The target is D,D-heptose 1,7-bisphosphate phosphatase from bacteria.

Target sequence: MKNKAIFLDRDGVLNRVTVVDGVPQSAKSLSEFIMFDDVPDALDALKKMGFLLIVITNQPDVARGTIKKEAVEDIHHYLKKKFPIDAIYSCYHDNKDACDCRKPKSGLITDAAKYYNISLRSSFVIGDRWKDMLAGKNAQCRTIFLDAGYAETKKHTVVADCVVRSLKEAVEWISALTSE

Starting minibinder sequence: RRDYRGRWNFGVYRRTESGIYEVLARVEVYRRRDGSYEIKILEIVSPNATEEEVRRILRRFLRLLEQ

The two are predicted to dock like this:
Amino acid sequence: MKNKAIFLDRDGVLNRVTVVDGVPQSAKSLSEFIMFDDVPDALDALKKMGFLLIVITNQPDVARGTIKKEAVEDIHHYLKKKFPIDAIYSCYHDNKDACDCRKPKSGLITDAAKYYNISLRSSFVIGDRWKDMLAGKNAQCRTIFLDAGYAETKKHTVVADCVVRSLKEAVEWISALTSE
Amino acid sequence: RRDYRGRWNFGVYRRTESGIYEVLARVEVYRRRDGSYEIKILEIVSPNATEEEVRRILRRFLRLLEQ
């Protein structure tokens, strides 16, 4: 029997971000890492519904030298220790590195699906940026856009299965879809 | 059809002046074996949306997927 998963962006979905010129910035260290209040209960609810919880994150500031890889790893160790997160997949590449793992490409999602025997058609991607929606659709997942009002979302349109304003709302939509 | 690699269902949304997204349409998108896409509009939900507008938005989105 194949597993089902929720693929979660980290920044802007699990934790608050600083917005610079309309663009969300990754947390630089654990001391700057602040979870949204609704996230712990939301992750627990998704886990109770039988999903693997897999974080998929672009961290190009590691390649750029503006964030230490160790600082990212500290945050991810904290997340796995405190919450029912089954795995965290990170792409540390910059745009110029031409990798297959940096969103909007779906390499991290497909790698996780292979390793954990995941049915992607039964799985969801939750993200707050256009790259997440593209990565999810490239992987044939259902996609949930979390609207945080960034400059790039000032473009008038989004293509997704659902648009929500919080992780709690995403959980509610998934629950209604999968149980009823 | 069996000639397609995959099928997606999703919504096309537009941000209102109040900052809330409204659904314009529900759609199916089929990816052909040659990598091109076919768009089937299931429903135009917003009274202010047109099929032409929805297809234009989808083609832009799908062009980004091909990158």

All structures and effects on binding described here are computed predictions, not laboratory measurements.

Problem: Is the binder with Tyr13 to Trp and Ile20 to Arg predicted to bind more strongly than the starting design?

Solution: Yes, it is predicted to be stronger, and it becomes the reference. Tyr13, in the binder's first strand, pairs backbone to backbone with target Val158 and lies against Cys162 and Val163. The larger Trp keeps all this, adds packing on Val158 and hydrogen bonds to the backbone of Ala160. In the second strand, Ile20 only grazes target Arg165, whereas Arg20 rests against it despite their like charges. Elsewhere, binder Tyr21 gains a hydrogen bond to the target's Lys155 backbone, and binder Phe61 reaches target Met133. Trp looks the likelier contributor, but the replacements are not tested apart.

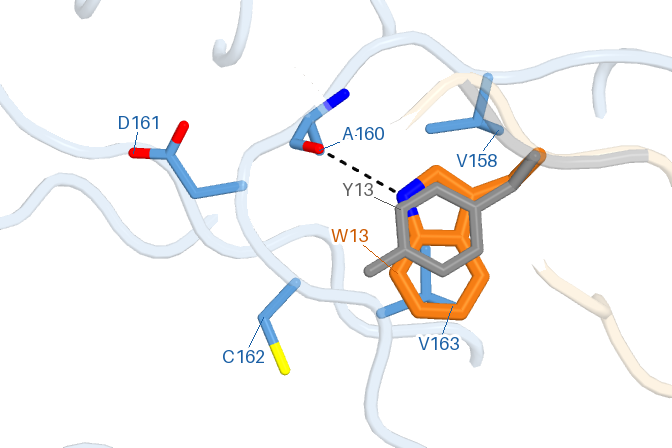
Tyr13 to Trp beside target Val158, Ala160, Cys162 and Val163, with the old side chain gray, the new one orange and the target's residues blue. These views use one predicted model apiece and draw its polar contacts as dashes; a bond that most other predictions lack is treated as absent in the text.

Problem: Describe the change in predicted affinity resulting from Phe10 to Met.

Solution: Predicted affinity rises, and this mutant is the new reference. Both side chains pack from the first strand onto target Lys137 and Val159. Binder Arg15 gains contact with target Ala151, while binder Leu65 loses target Asn138. Flexible Met may fit more comfortably than a rigid ring, though the contacts do not show why it wins.

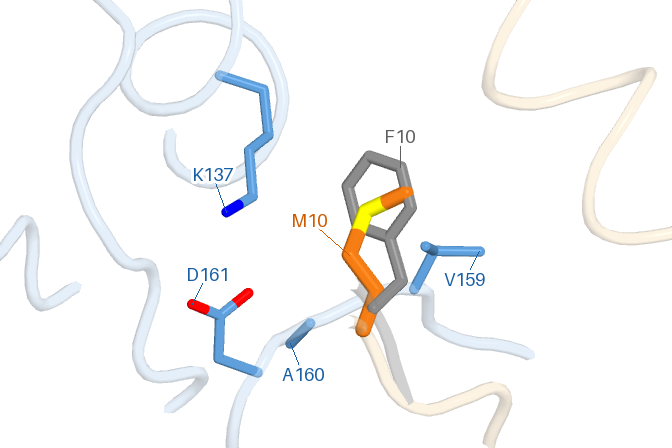
Phe10 to Met, with target Lys137 and Val159.

Problem: Do Leu58 to Arg and Leu65 to Tyr together compromise recognition of the target?

Solution: Yes, predicted recognition is severely compromised, and the reference stays. In the binder's helix, Leu58 covers target Val159, and Leu65 touches target Leu134 and Lys137. The mutant cannot be placed reliably on the target. A charge against valine or a bulky ring at position 65 could each be responsible.

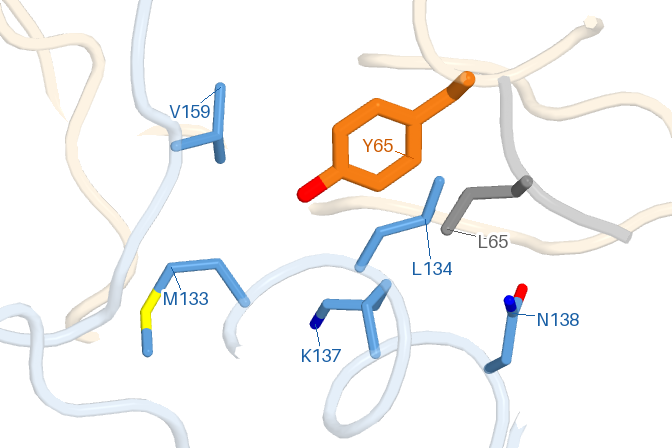
Leu65 to Tyr, with target Leu134, Lys137 and Asn138.

Problem: Does combining Tyr21 to Met with Glu43 to Arg hurt binding?

Solution: No, it is predicted to help, and both replacements join the reference. Met21, in the second strand, keeps the tyrosine's packing on target Asp147, Thr157, Val158 and Val163, but gives up Phe145 and the hydrogen bond to the Lys155 backbone. Position 43, in the third strand, has no lasting target contact with either charge. Binder Trp8 gains a hydrogen bond to target Gln140, and binder Arg15 leaves target Ala151. The ring at 21 seems dispensable, but neither replacement can be credited alone.

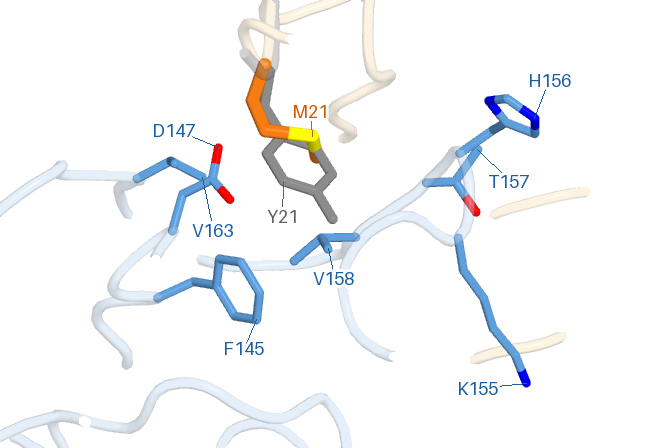
Tyr21 to Met, with target Phe145, Asp147, Lys155, Thr157, Val158 and Val163.

Problem: Would swapping the reference for the Gly11 to Gln mutant improve our hit against the target?

Solution: No, it is a large predicted setback. Position 11 in the first strand keeps its backbone hydrogen bond with target Ala160. However, binder Arg26 loses its bond to the target's Asp161 backbone, and binder Trp8 trades its bond to target Gln140 for one to the Lys137 backbone. Adding a side chain where glycine has none probably disturbs the neighbors.

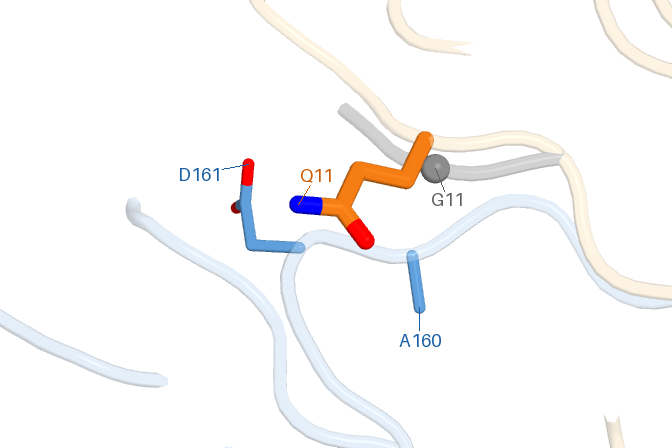
Gly11 to Gln, with target Ala160 and Asp161.

Problem: Is the Leu65 to Met mutant a stronger binder?

Solution: No, it is predicted to be weaker. Met keeps the helix's contacts with target Leu134 and Lys137 and extends to Asn138, but binder Trp8 again switches its hydrogen bond from target Gln140 to the Lys137 backbone. The longer reach apparently does not make up for losing the fit of branched leucine.

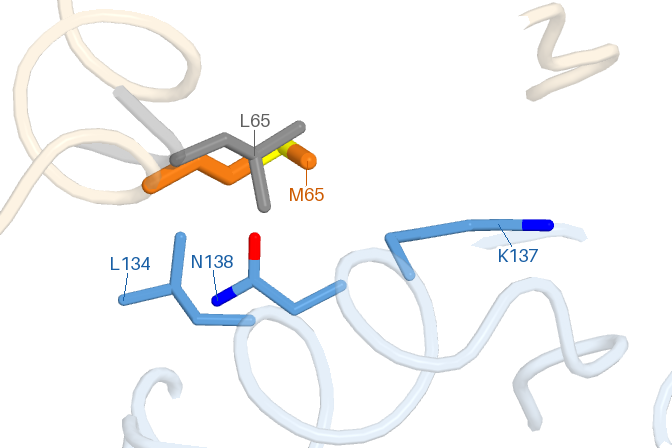
Leu65 to Met, with target Leu134, Lys137 and Asn138.

Problem: How does predicted affinity change with Arg5 to Val?

Solution: Predicted affinity falls. Arg5, early in the first strand, has no persistent target contact, and Val only brushes target Gln140. Yet binder Trp8 loses its hydrogen bond to that glutamine, and binder Arg14 comes off target Thr157. The effect is presumably indirect, through how the strand sits.

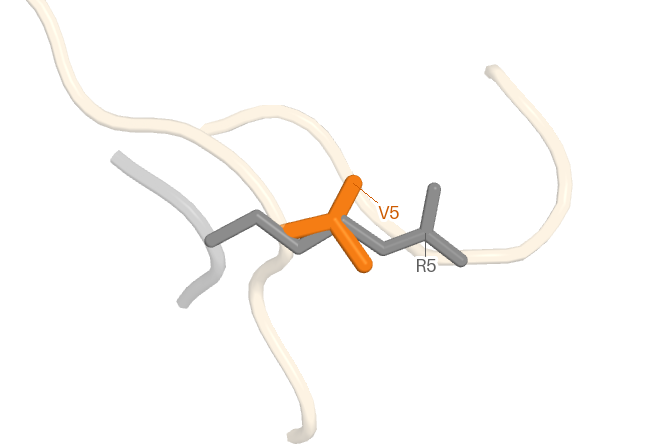
Arg5 to Val, with no target residue near enough to draw.

Problem: Does Glu51 to Asp compromise recognition of the target?

Solution: Yes, the prediction is far worse, with no dependable bound arrangement. Glu51 lies in the binder's helix and makes no regular contact with the target, so contacts do not explain this. Asp keeps the charge but is shorter and generally less suited to helices, which may matter to the binder's own fold.

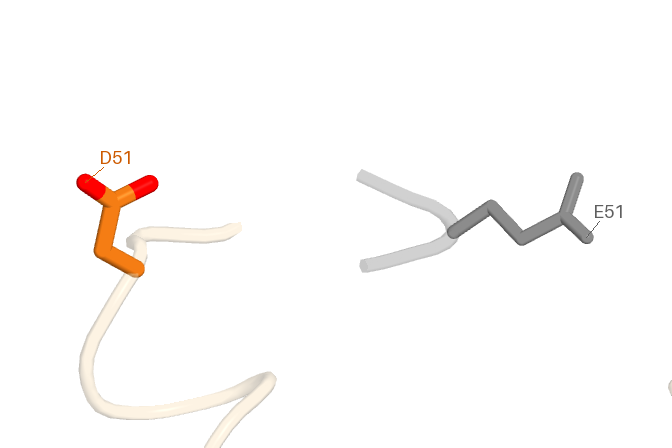
Glu51 to Asp, laid onto the reference's pose, with no target residue near enough to draw.

Problem: Does Trp13 to Ile, together with Leu65 to Asp, hurt binding?

Solution: Yes, it is predicted to hurt badly, and no convincing complex emerges. Ile lacks the broad ring that covers target Val158, Cys162 and Val163, and the ring nitrogen that can bond to the Ala160 backbone. Asp puts a charge where leucine meets nonpolar target Leu134. Either replacement might be enough.

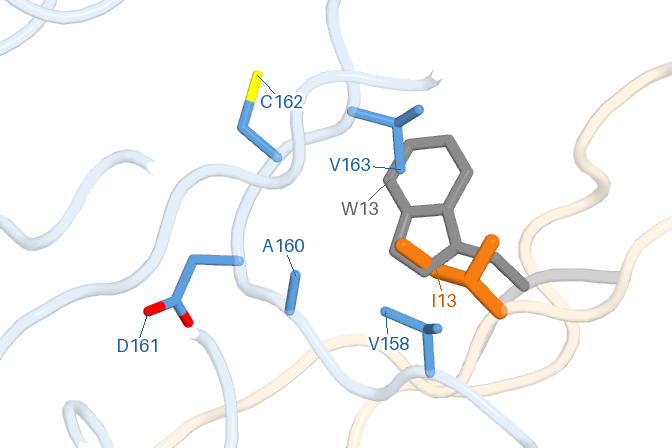
Trp13 to Ile, with target Val158, Ala160, Cys162 and Val163.

Problem: Would a mutant with Gly11 to Gln and Glu66 to Asp improve on the reference?

Solution: No, it is a major predicted setback. Gln11 adds a hydrogen bond to the target's Asp161 backbone, but binder Arg26 loses its own bond there, and binder Trp8 shifts its bond from target Gln140 to the Lys137 backbone. Binder Leu65 picks up target Asn138, while its helix neighbor at 66 stays clear of the target as Glu or Asp. The losses match those of Gln11 alone.

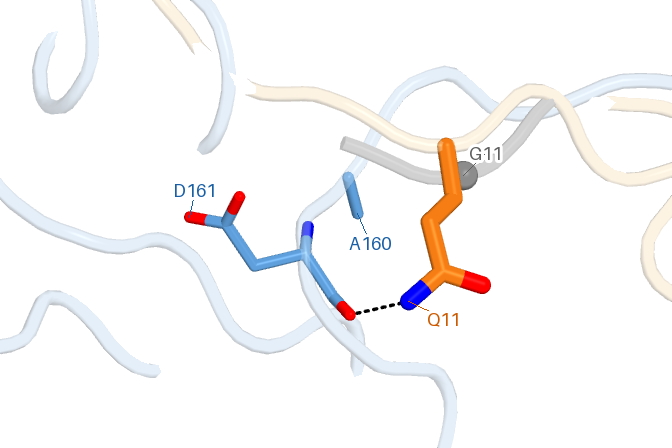
Gly11 to Gln, with target Ala160 and Asp161.

Problem: Is the mutant pairing Gly11 to Gln with Leu65 to Met a stronger binder?

Solution: No, it is predicted to be much weaker. Gln11 bonds to the target's Asp161 backbone, Met65 packs on target Asn138 and bonds to it through its backbone, and binder Trp8 and Asn9 both bond to target Lys137. Still, the bonds from binder Trp8 to target Gln140 and from binder Arg26 to target Asp161 disappear. New hydrogen bonds need not mean a better fit.

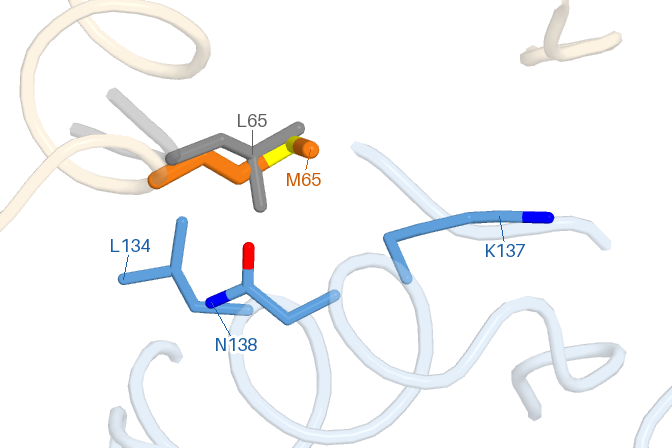
Leu65 to Met, with target Leu134, Lys137 and Asn138.

Problem: What happens to predicted affinity with Val27 to Asn and Leu65 to Met?

Solution: Predicted affinity falls steeply, and the binder's placement becomes uncertain. Val27, in the second strand, has no sustained target contact. Met65 alone costs less and still sits on target Leu134 and Lys137, so Asn27 probably adds to the harm, perhaps because it supports a strand less well than valine.

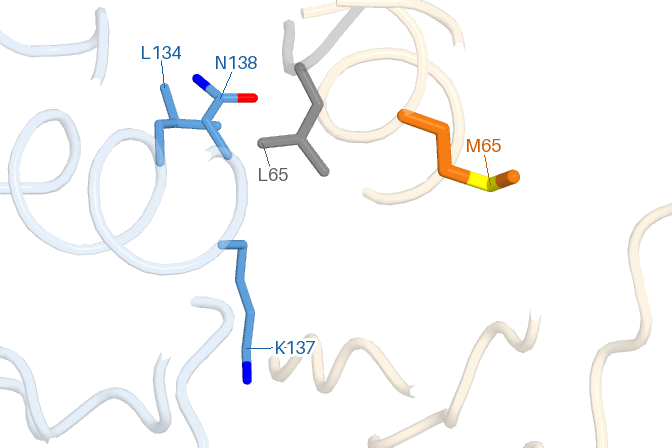
Leu65 to Met, laid onto the reference's pose, with target Leu134, Lys137 and Asn138.

Problem: Do Gly11 to Gln and Glu51 to Asp together compromise recognition?

Solution: Yes, predicted recognition suffers greatly, as with each alone. This time a complex is modelled, with Asp51 making no stable target contact. Gln11 bonds to the backbones of target Ala160 and Asp161, while binder Arg26 loses its bond to Asp161 and binder Trp8 its bond to target Gln140.

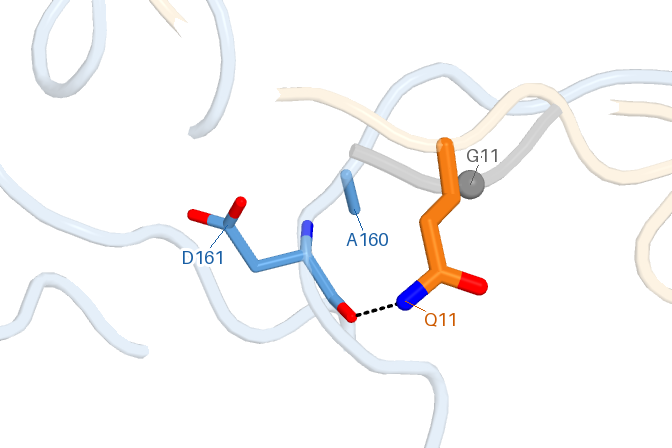
Gly11 to Gln, with target Ala160 and Asp161.

Problem: Does Trp13 to Ser hurt binding?

Solution: Yes, predicted binding is far poorer, with no trustworthy pose. Ser could in principle still pair its backbone with target Val158, but it is too small to cover Val158, Cys162 and Val163. This lone replacement suggests that the strand pairing needs a large side chain to support it.

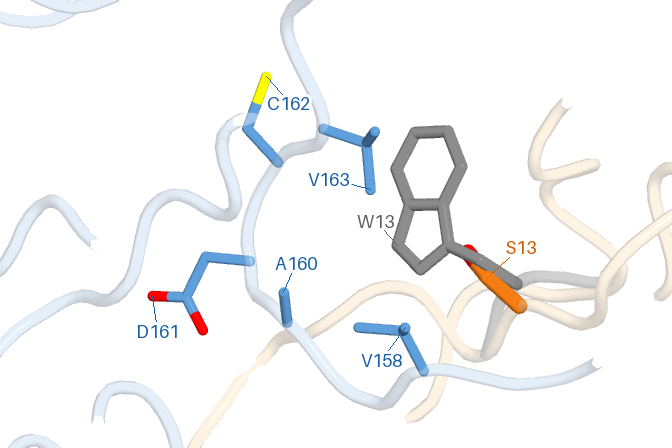
Trp13 to Ser, laid onto the reference's pose, with target Val158, Ala160, Cys162 and Val163.

Problem: Would adopting Leu65 to Phe improve our hit?

Solution: No, the predicted setback is large. Phe keeps target Leu134 and Lys137 and adds Asn138, but binder Phe61 comes off Lys137. Binder Trp8 loses both packing and hydrogen bonding with target Gln140, bonding to the Lys137 backbone instead. The ring seems to crowd its neighbors more than Met does.

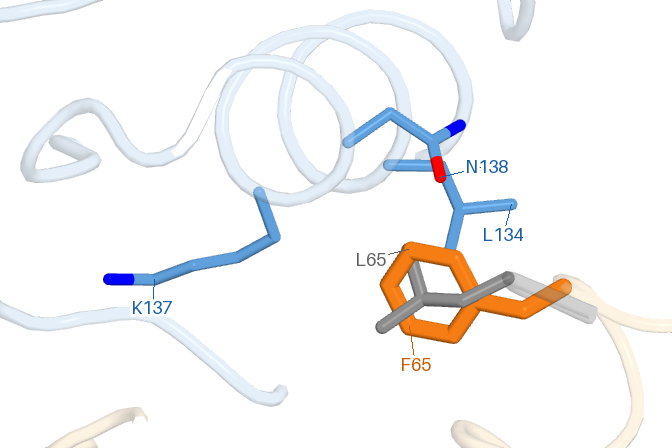
Leu65 to Phe, with target Leu134, Lys137 and Asn138.

Problem: Is the mutant with Gly11 to Gln and Val23 to Leu a stronger binder?

Solution: No, it is predicted to be weaker, though by less than Gln11 alone. Gln11 packs on target Asp161 and bonds to its backbone, this time without displacing binder Arg26, and binder Glu66 reaches target Asn138. But binder Trp8 lets go of target Gln140, and binder Trp13 stops packing on target Val158. Position 23, in the second strand, has no consistent target contact either way, so any softening by Leu is likely indirect.

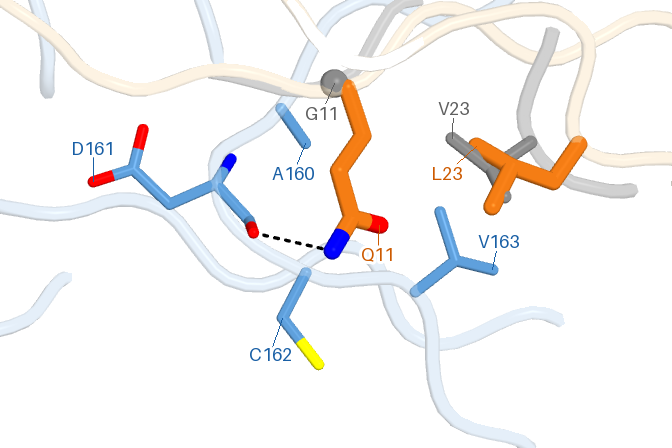
Gly11 to Gln and Val23 to Leu, with target Ala160, Asp161, Cys162 and Val163.

Problem: Describe the change in predicted affinity resulting from Gly11 to Gln with Arg60 to Glu.

Solution: Predicted affinity drops sharply. In the helix, Arg60 sits near the like-charged target Lys155. Glu removes that pairing and packs on target Trp130, but forms no salt bridge. Gln11 keeps the backbone bond with target Ala160, while binder Arg26 loses its bond to target Asp161 and binder Trp8 its packing on target Gln140. Any benefit of the charge reversal cannot be judged with Gln11 present.

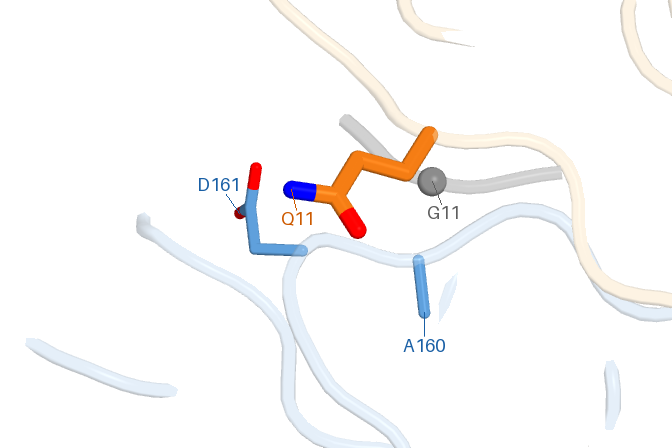
Gly11 to Gln, with target Ala160 and Asp161.

The best design overall carries Phe10 to Met, Tyr13 to Trp, Ile20 to Arg, Tyr21 to Met and Glu43 to Arg. It is predicted to be far better than the start, with a confidently modelled interface.

Final sequence: RRDYRGRWNMGVWRRTESGRMEVLARVEVYRRRDGSYEIKILRIVSPNATEEEVRRILRRFLRLLEQ

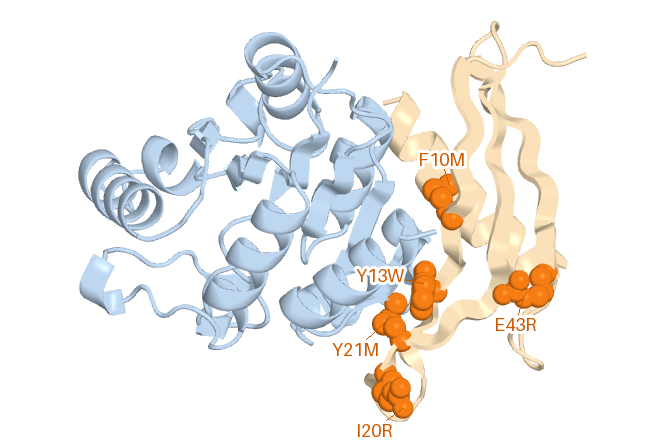
The whole final complex, with the target pale blue, the binder pale orange and side chains that differ from the start as orange spheres.

For this target, the predictions favor a binder strand that pairs through positions 11, 13 and 15 with the backbone of target Ala160, Val158 and His156. Position 11 does best as glycine, and 13 as a large aromatic, here Trp, over target Val158, Cys162 and Val163. Flexible, nonpolar Met suits position 10 against target Lys137 and Val159, and is accepted at 21 against target Val158 and Val163. Around this core, binder Trp8 bonds to target Gln140, binder Arg26 to the target's Asp161 backbone, and binder Arg15 forms a salt bridge with target Asp147. The binder's helix supplies a nonpolar face of Leu58, Phe61, Leu64 and Leu65 for target Val159, Leu134 and their neighbors.

The predictions disfavor Gln at 11, a small side chain at 13, and Met or Phe in place of Leu65. They also warn against extra contacts that displace existing ones, and against assuming that binder residues with no steady hold on the target, such as Arg5 and Glu51, are free to change.